# Replacements in an antibody Fv against an AIG2-like protein

Our target is a gamma-glutamylcyclotransferase AIG2-like domain-containing protein from Bacilli.

Target sequence: MNRNFFVYGTLMTGCSNHHVIPKNAIENIQNAAIDNVELYSHISGEYPCMIEGNSTVFGEVITIKERHFQKALQAMDLLEDYDENAPTRDNLYIREIKEVVLETGERIQAYVYMYNPIHKGLGKRIPDGNWKTWLDKKWEM

Starting Fv, with heavy (HC) and light (LC) chains each numbered sequentially: VH: QVQLQESGPGLVKPSETLSLTCTVSGFPVDSSDVHWVRQAPGKGLEWLGVIKNGGNTYYNTPFTSRLTISVDTSKNQFSLKLSSVTAADTAVYYCARQVGSWLQHWGQGTLVTVSS VL: EIVLTQSPDFQSVTPKEKVTITCRASQSVFAMLHWYQQKPDQSPKLLIKHINTLESGIPSRFSGSGSGTDFTLTINSLEAEDAATYYCQQSYTKPWTFGQGTKLEIK

This is the structural model for those sequences.
């Protein structure tokens, strides 16, 4: 049973929405990357958008304890404004299962929230695929 | 299916500008990251720089003042210009397409000799 | 800049033997360590991506291992066609860098 979430934006450790995941629900957090995607800043500048592409995005795999899984899933879906019962066109982000790579080269399956490009909110490309370093550069300006 | 092919003059005089073209096919030019790598005769591979999807460039430190990488999407071409060349710039020059975090597709390479 | 140091620089080997090539990074490269093969007068060819994932079409005698800063390419029964120069490459941070290369020759 997959209990892994790949997070690449505000849900990451030390980022603004990490607290949405109850601390006691977290089993493990690991640095990870996902290939064949690209990262953009939303036109608002407030959060990142990941879409299919030909590059790499860096983030974290958060593994949720089995007994807390459904609550954590509901909390993250709510944050990402994802409703599995709604038409795809109505969701800003789509929860998908994708393969990610850990620091060891191990490949695992993880839930990921992909930006739905029908909404046309993509701003600047984040060429290094790393939201944390993008934020650091933004504040240094 | 994916092809990259370098072209340009084989001989360049010292102090002049080396100018190369990488003609590509089989992938979307305007959504691809393309790198330039060179190899001096008998030596190893040296990464020169990249032009990323969206037009951002990053150049290796020794080349930041001399190197320009660009793209012309209407011609399916990437270009490299290296100014103020010396004999140390004699090398085989490759263009390569990034997939994921690696260099998947390489051109055949073109030898450029810098000699008076 | 992340320096990749390969060992050995050169090795003369007998067919069917096991060959091990090491690559050490001056700092962690995460899983962004890849291996390329370059035969004489040819372009480099991708062998292994992300430490240990074999590229499609590459024979199973090639394998990769390691993590963080220490990585190994293994050829488990060398064939004559494996005579080439091998490079490790990191793509964790720019500038991207290559190891200095390891040349294998057949005895």
């Amino acid at each position: 049973m997959n209990r892994n979430f790949f997070v690449y934006g505000t849900l990451m450790t030390g980022c603004s929405n990490h607290h949405v995941i109850p601390k006691n629900a977290i089993e493990n957090i690991q640095n990870a990357a996902i290939d064949n995607v690209e990262l953009y800043s939303h036109i608002s500048g407030e959060y990142p958008c990941m879409i299919e592409g030909n590059s790499t995005v860096f983030g974290e795999v958060i593994t949720i304890k089995e007994r807390h899984f459904q609550k954590a899933l509901q909390a993250m879906d709510l944050l990402e404004d994802y409703d599995e019962n709604a038409p795809t066109r109505d969701n800003l982000y789509i929860r998908e299962i994708k393969e990610v790579v850990l620091e060891t080269g191990e490949r695992i399956q993880a839930y990921v929230y992909m930006y739905n490009p029908i909404h046309k909110g993509l701003g600047k490309r984040i060429p290094d695929g790393n939201w944390k370093t993008w934020l650091d550069k933004k504040w240094e300006m | 299916q994916v092809q990259l092919q370098e072209s340009g003059p084989g001989l360049v005089k010292p102090s002049e500008t080396l100018s190369l073209t990488c003609t590509v096919s089989g992938f979307p030019v305007d959504s691809s990251d393309v790198h330039w790598v060179r190899q001096a005769p008998g030596k190893g591979l040296e990464w020169l720089g990249v032009i990323k999807n969206g037009g951002n460039t990053y150049y290796n430190t020794p080349f930041t003042s001399r190197l320009t990488i660009s793209v012309d999407t209407s011609k399916n071409q990437f270009s490299l210009k290296l100014s103020s060349v010396t004999a140390a710039d004699t090398a085989v020059y490759y263009c390569a397409r990034q997939v994921g975090s690696w260099l998947q597709h390489w051109g055949q390479g073109t030898l450029v000799t810098v000699s008076s | 800049e992340i320096v990749l140091t390969q060992s050995p620089d050169f090795q003369s080997v007998t067919p069917k033997e096991k060959v091990t090539i090491t690559c050490r990074a001056s700092q962690s490269v995460f899983a962004m360590l890849h291996w390329y093969q370059q035969k004489p007068d040819q372009s480099p060819k991708l062998l292994i991506k992300h430490i240990n994932t074999l590229e499609s079409g590459i024979p199973s005698r090639f394998s990769g291992s390691g993590s963080g800063t220490d990585f190994t390419l293994t050829i488990n029964s060398l064939e004559a066609e494996d005579a080439a120069t091998y490079y490790c490459q990191q793509s964790y941070t720019k500038p991207w860098t290559f190891g200095q290369g390891t040349k294998l020759e057949i005895k």

Nobody has measured binding here; every structure and outcome is a computed prediction.

## Step 1: HC G100->S and LC I51->H

We begin with HC G100->S in CDR-H3 and LC I51->H in CDR-L2, and the calculation strongly disfavors the pair. In the parent, our best design so far, the glycine backbone hydrogen-bonds to target N54 and T56, while the isoleucine rests against target T104. The variant cannot be placed reliably on the target, and we cannot tell which replacement is responsible. We keep neither.

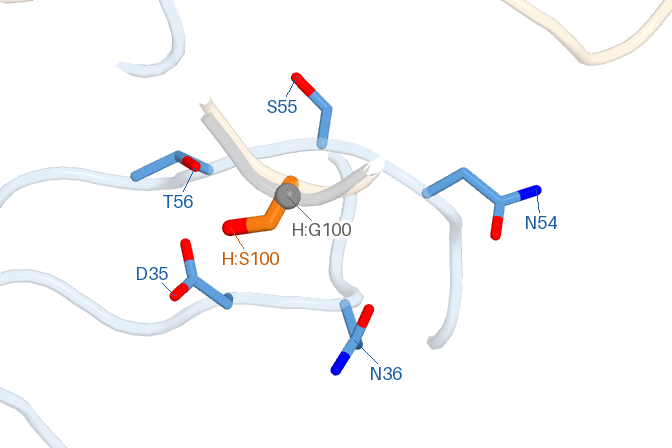
HC G100->S, overlaid on the parent's pose, with the old residue gray, the new side chain orange, and target D35, N36, N54, S55 and T56 blue. Here and below, any dashes link polar atoms that lie close in one sampled model; some don't hold up in repeat predictions, and the text doesn't count them.

## Step 2: LC F30->L

LC F30->L, in CDR-L1, gives a far poorer predicted binder. The parent's phenylalanine lies across target N31, A32, L102 and E103, and with leucine no dependable binding arrangement emerges. Both side chains are hydrophobic, so this patch probably needs the breadth of a flat ring. Phenylalanine stays.

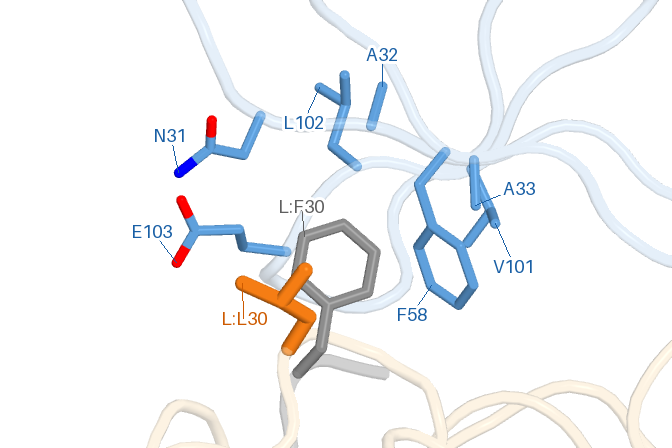
LC F30->L beside target residues including N31, A32, L102 and E103.

## Step 3: LC S28->A and LC I51->V

Next come LC S28->A in CDR-L1 and LC I51->V in CDR-L2, which together are heavily disfavored. The serine only grazes target E103, whereas the isoleucine sits against target T104. Valine, a carbon shorter, might loosen that fit, but the variant's placement is uncertain and the two effects cannot be separated. The parent stands.

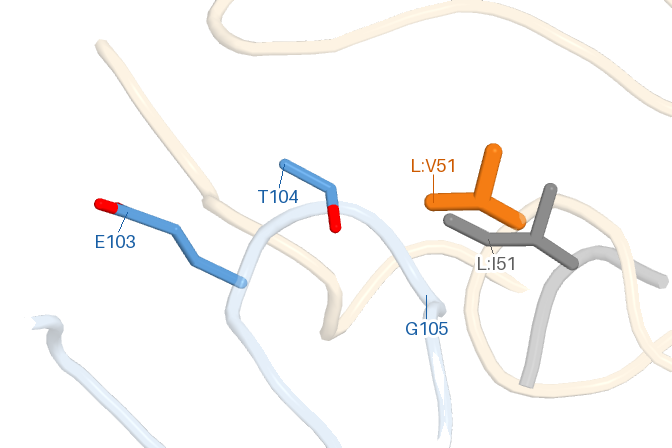
LC I51->V near target E103, T104 and G105.

## Step 4: HC G100->T

On its own, HC G100->T makes a much poorer predicted binder. The modelled complex is too uncertain to show what becomes of the backbone bonds to target N54 and T56. Glycine may allow a close approach or a backbone turn that a side chain obstructs, which would also fit the serine variant in step 1. We retain glycine.

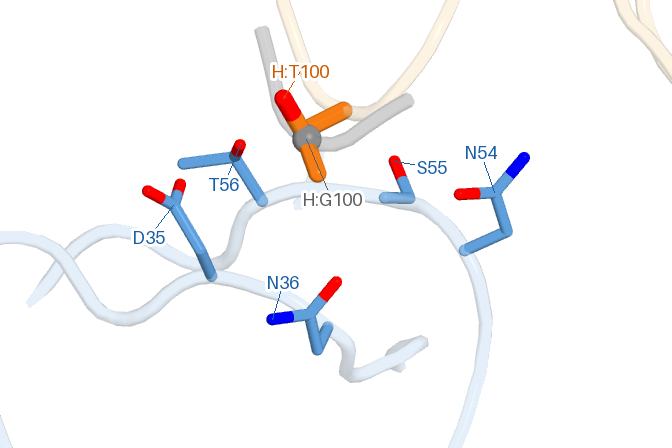
HC G100->T with target D35, N36, N54, S55 and T56.

## Step 5: HC V34->L

Now take HC V34->L in CDR-H1, which the calculation strongly favors. Neither side chain keeps a contact with the target, so the contacts offer no explanation. This position usually points into the antibody's core, where a larger side chain might support the loop better. Leucine goes forward in the new parent.

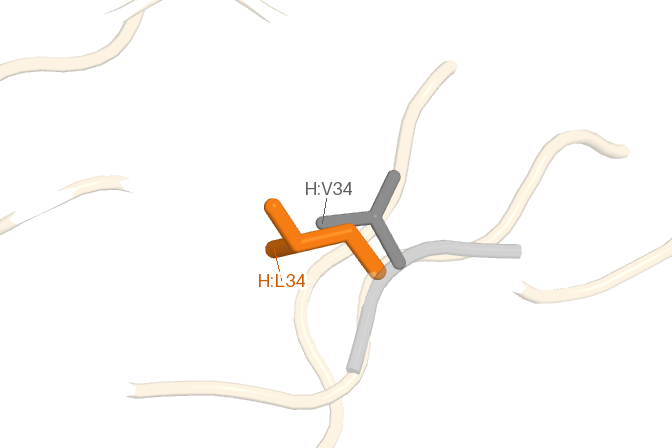
HC V34->L, with no target residue near enough to be drawn.

## Step 6: HC S31->N and HC S101->K

Combining HC S31->N in CDR-H1 with HC S101->K in CDR-H3 yields a poorer predicted binder. At HC 31, a backbone hydrogen bond to target N54 fades to a glancing touch. The lysine keeps its position's backbone bond to target T56, leans against that residue, and bonds to the backbone of target D128. Elsewhere, LC H50 settles against target D35, but HC G100 loses its bond to target T56.

The added contacts apparently do not repay the lost backbone bonds, though we cannot blame either replacement alone. Both are dropped.

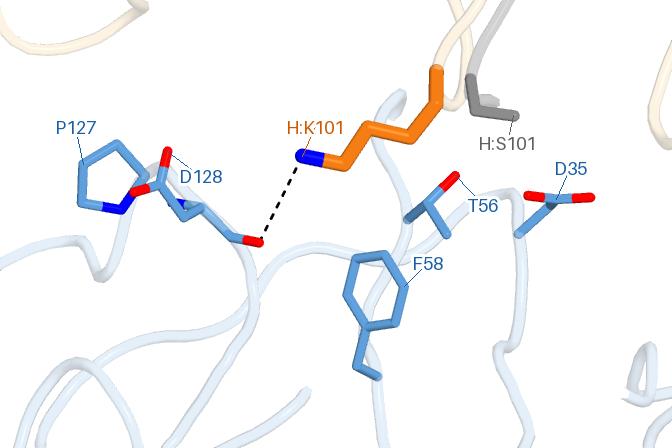
HC S101->K among target D35, T56, F58, P127 and D128.

## Step 7: HC D33->E

HC D33->E, in CDR-H1, is strongly disfavored by the calculation. Glutamate preserves the salt bridge to target R125 and adds a hydrogen bond to target S55. But consider the neighboring loop: HC K52 loses its bond to the backbone of target P127, and the HC N53 backbone lets go of target R125. The longer side chain seems to shift how CDR-H2 meets the target, so the same charge is not enough. Aspartate remains.

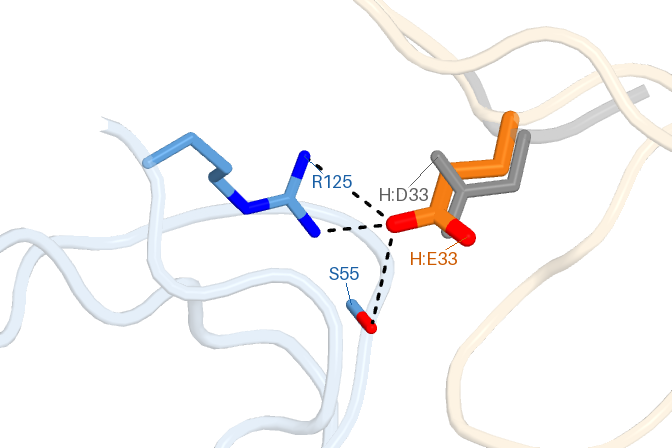
HC D33->E with target S55 and R125.

## Step 8: HC N53->L

With HC N53->L in CDR-H2, predicted binding is far poorer. Asparagine hydrogen-bonds to target E38 and, through its backbone, to target R125. Leucine makes no lasting contact. It is similar in size but has no amide, which suggests that polar bonding holds this part of the loop in place. We stay with the parent.

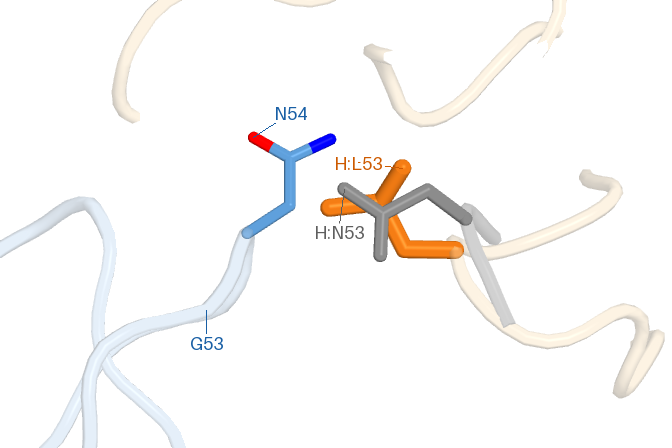
HC N53->L near target G53 and N54, with the parent overlaid on the variant's pose.

## Step 9: LC Y92->V

Moving to CDR-L3, we have LC Y92->V, a much poorer predicted binder. Tyrosine lies against target F58, one aromatic side chain against another. The contact disappears with valine, presumably because it is too short to reach. Tyrosine is kept.

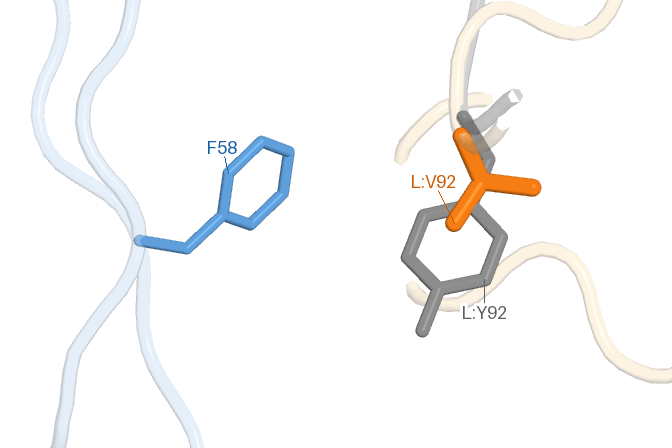
LC Y92->V and target F58.

## Step 10: HC V99->Q and HC S101->A

HC V99->Q and HC S101->A, both in CDR-H3, together give a better predicted binder. Where valine merely brushes target N36 and N54, glutamine hydrogen-bonds to both. Alanine preserves the bond to target T56, which comes from the backbone and needs no hydroxyl. Meanwhile LC H50 gains packing against target D35, and HC S31 gives up its bond to target N54.

An amide facing the target's asparagines is a plausible source of the gain, although neither replacement is tested alone. Both enter the parent.

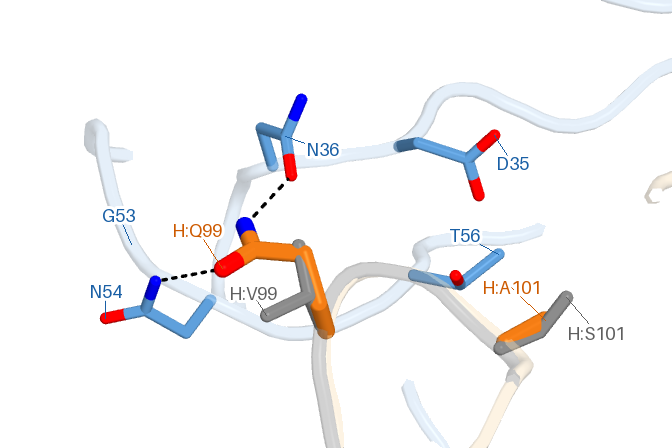
HC V99->Q and HC S101->A with target D35, N36, G53, N54 and T56.

## Step 11: HC D33->N

Back in CDR-H1, HC D33->N is heavily disfavored. Asparagine has nearly the shape of aspartate but no charge, and it trades the salt bridge with target R125 for a hydrogen bond to the backbone of target N54. HC S31 regains its bond to that same residue, but HC K52 comes away from target P127, and HC N53 loses its backbone bond to target R125. Shape alone appears insufficient, and we keep aspartate.

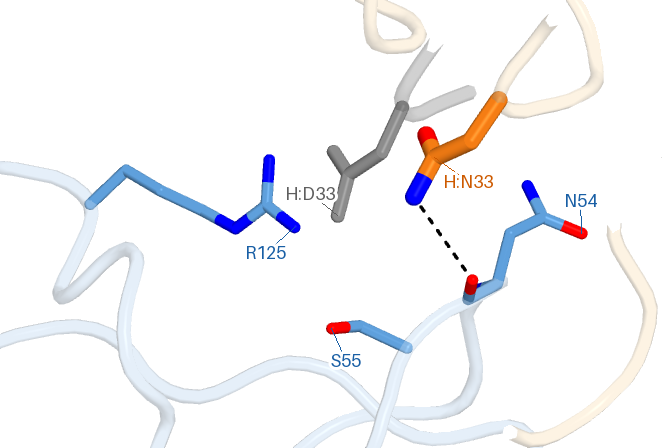
HC D33->N beside target N54, S55 and R125.

## Step 12: HC D33->Q

HC D33->Q produces a far poorer predicted binder as well. Glutamine likewise bonds to the backbone of target N54 in place of the salt bridge, and the HC S31 bond returns. Both HC K52 and HC N56 lose hold of target P127. Taken together, glutamate, asparagine and glutamine suggest that this position needs a negative charge on a short side chain. The parent is unchanged.

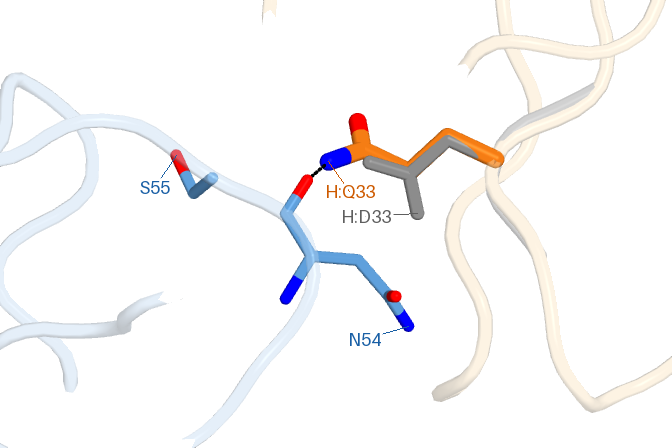
HC D33->Q near target N54 and S55, with the parent overlaid on the variant's pose.

## Step 13: HC N56->G

For HC N56->G in CDR-H2, the calculation shows no real preference. Asparagine rests against target P127 and glycine does not, so that contact seems to contribute little. With nothing gained, asparagine stays.

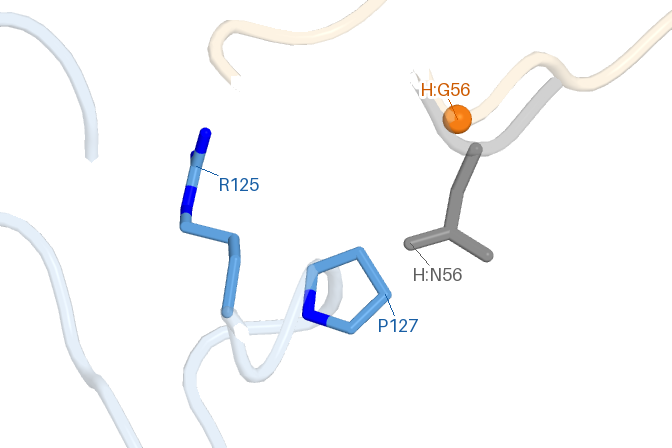
HC N56->G with target R125 and P127.

## Step 14: HC K52->Y

HC K52->Y, also in CDR-H2, is favored by the calculation. Lysine touches target P127 and bonds to its backbone, but also puts a positive charge near target R125. Tyrosine gives up the hydrogen bond and still lies against the proline. HC S31 recovers its bond to target N54, while HC N56 leaves target P127.

Relief of charge repulsion probably helps, as may the good fit that aromatic rings often make with proline. We carry tyrosine forward.

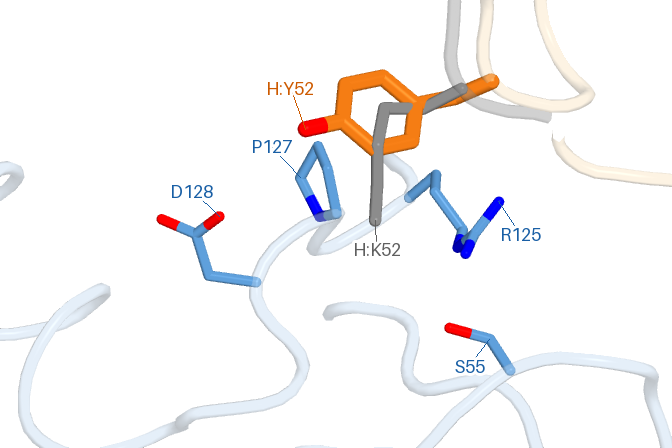
HC K52->Y among target S55, R125, P127 and D128.

## The design with HC V34->L, K52->Y, V99->Q and S101->A

The best design overall has these four HC replacements and an unchanged LC. It is a far better predicted binder than the start, and its interface is modelled with confidence.

Final sequence: VH: QVQLQESGPGLVKPSETLSLTCTVSGFPVDSSDLHWVRQAPGKGLEWLGVIYNGGNTYYNTPFTSRLTISVDTSKNQFSLKLSSVTAADTAVYYCARQQGAWLQHWGQGTLVTVSS VL: EIVLTQSPDFQSVTPKEKVTITCRASQSVFAMLHWYQQKPDQSPKLLIKHINTLESGIPSRFSGSGSGTDFTLTINSLEAEDAATYYCQQSYTKPWTFGQGTKLEIK

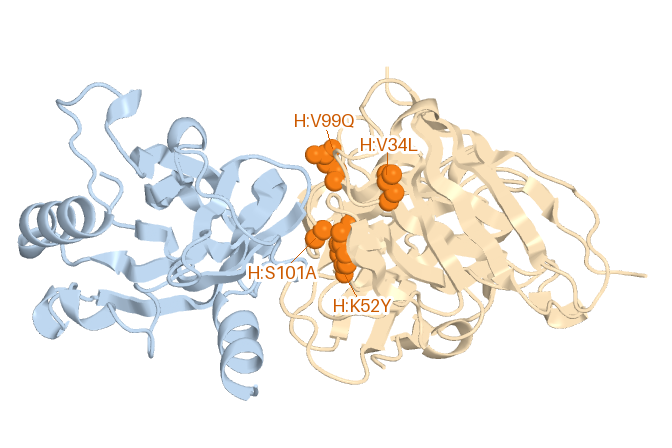
The whole final complex, with the target pale blue, the binder pale orange, and side chains that differ from the start as orange spheres.

So what does this target want? Around target R125 and P127, the predictions favor a short acid at HC 33, an uncharged aromatic at HC 52, and asparagine at HC 53, which also reaches target E38. Along target N36, N54 and T56, they favor backbone hydrogen bonding from CDR-H3, with glycine at HC 100 flanked by glutamine and alanine. Away from direct contact, they prefer leucine to valine at HC 34.

From the LC, the predictions favor aromatic rings: LC F30 on the patch around target L102, and LC Y92 on target F58. LC K94 pairs with target D128, and HC W102 and LC H50 meet target D35, but their importance is untested.

The calculations argue against shrinking the rings at LC 30 and 92, lengthening or neutralizing HC D33, making HC 53 hydrophobic, or adding a side chain at HC 100. More tentatively, they discourage replacing LC I51 or placing a positive charge beside target R125.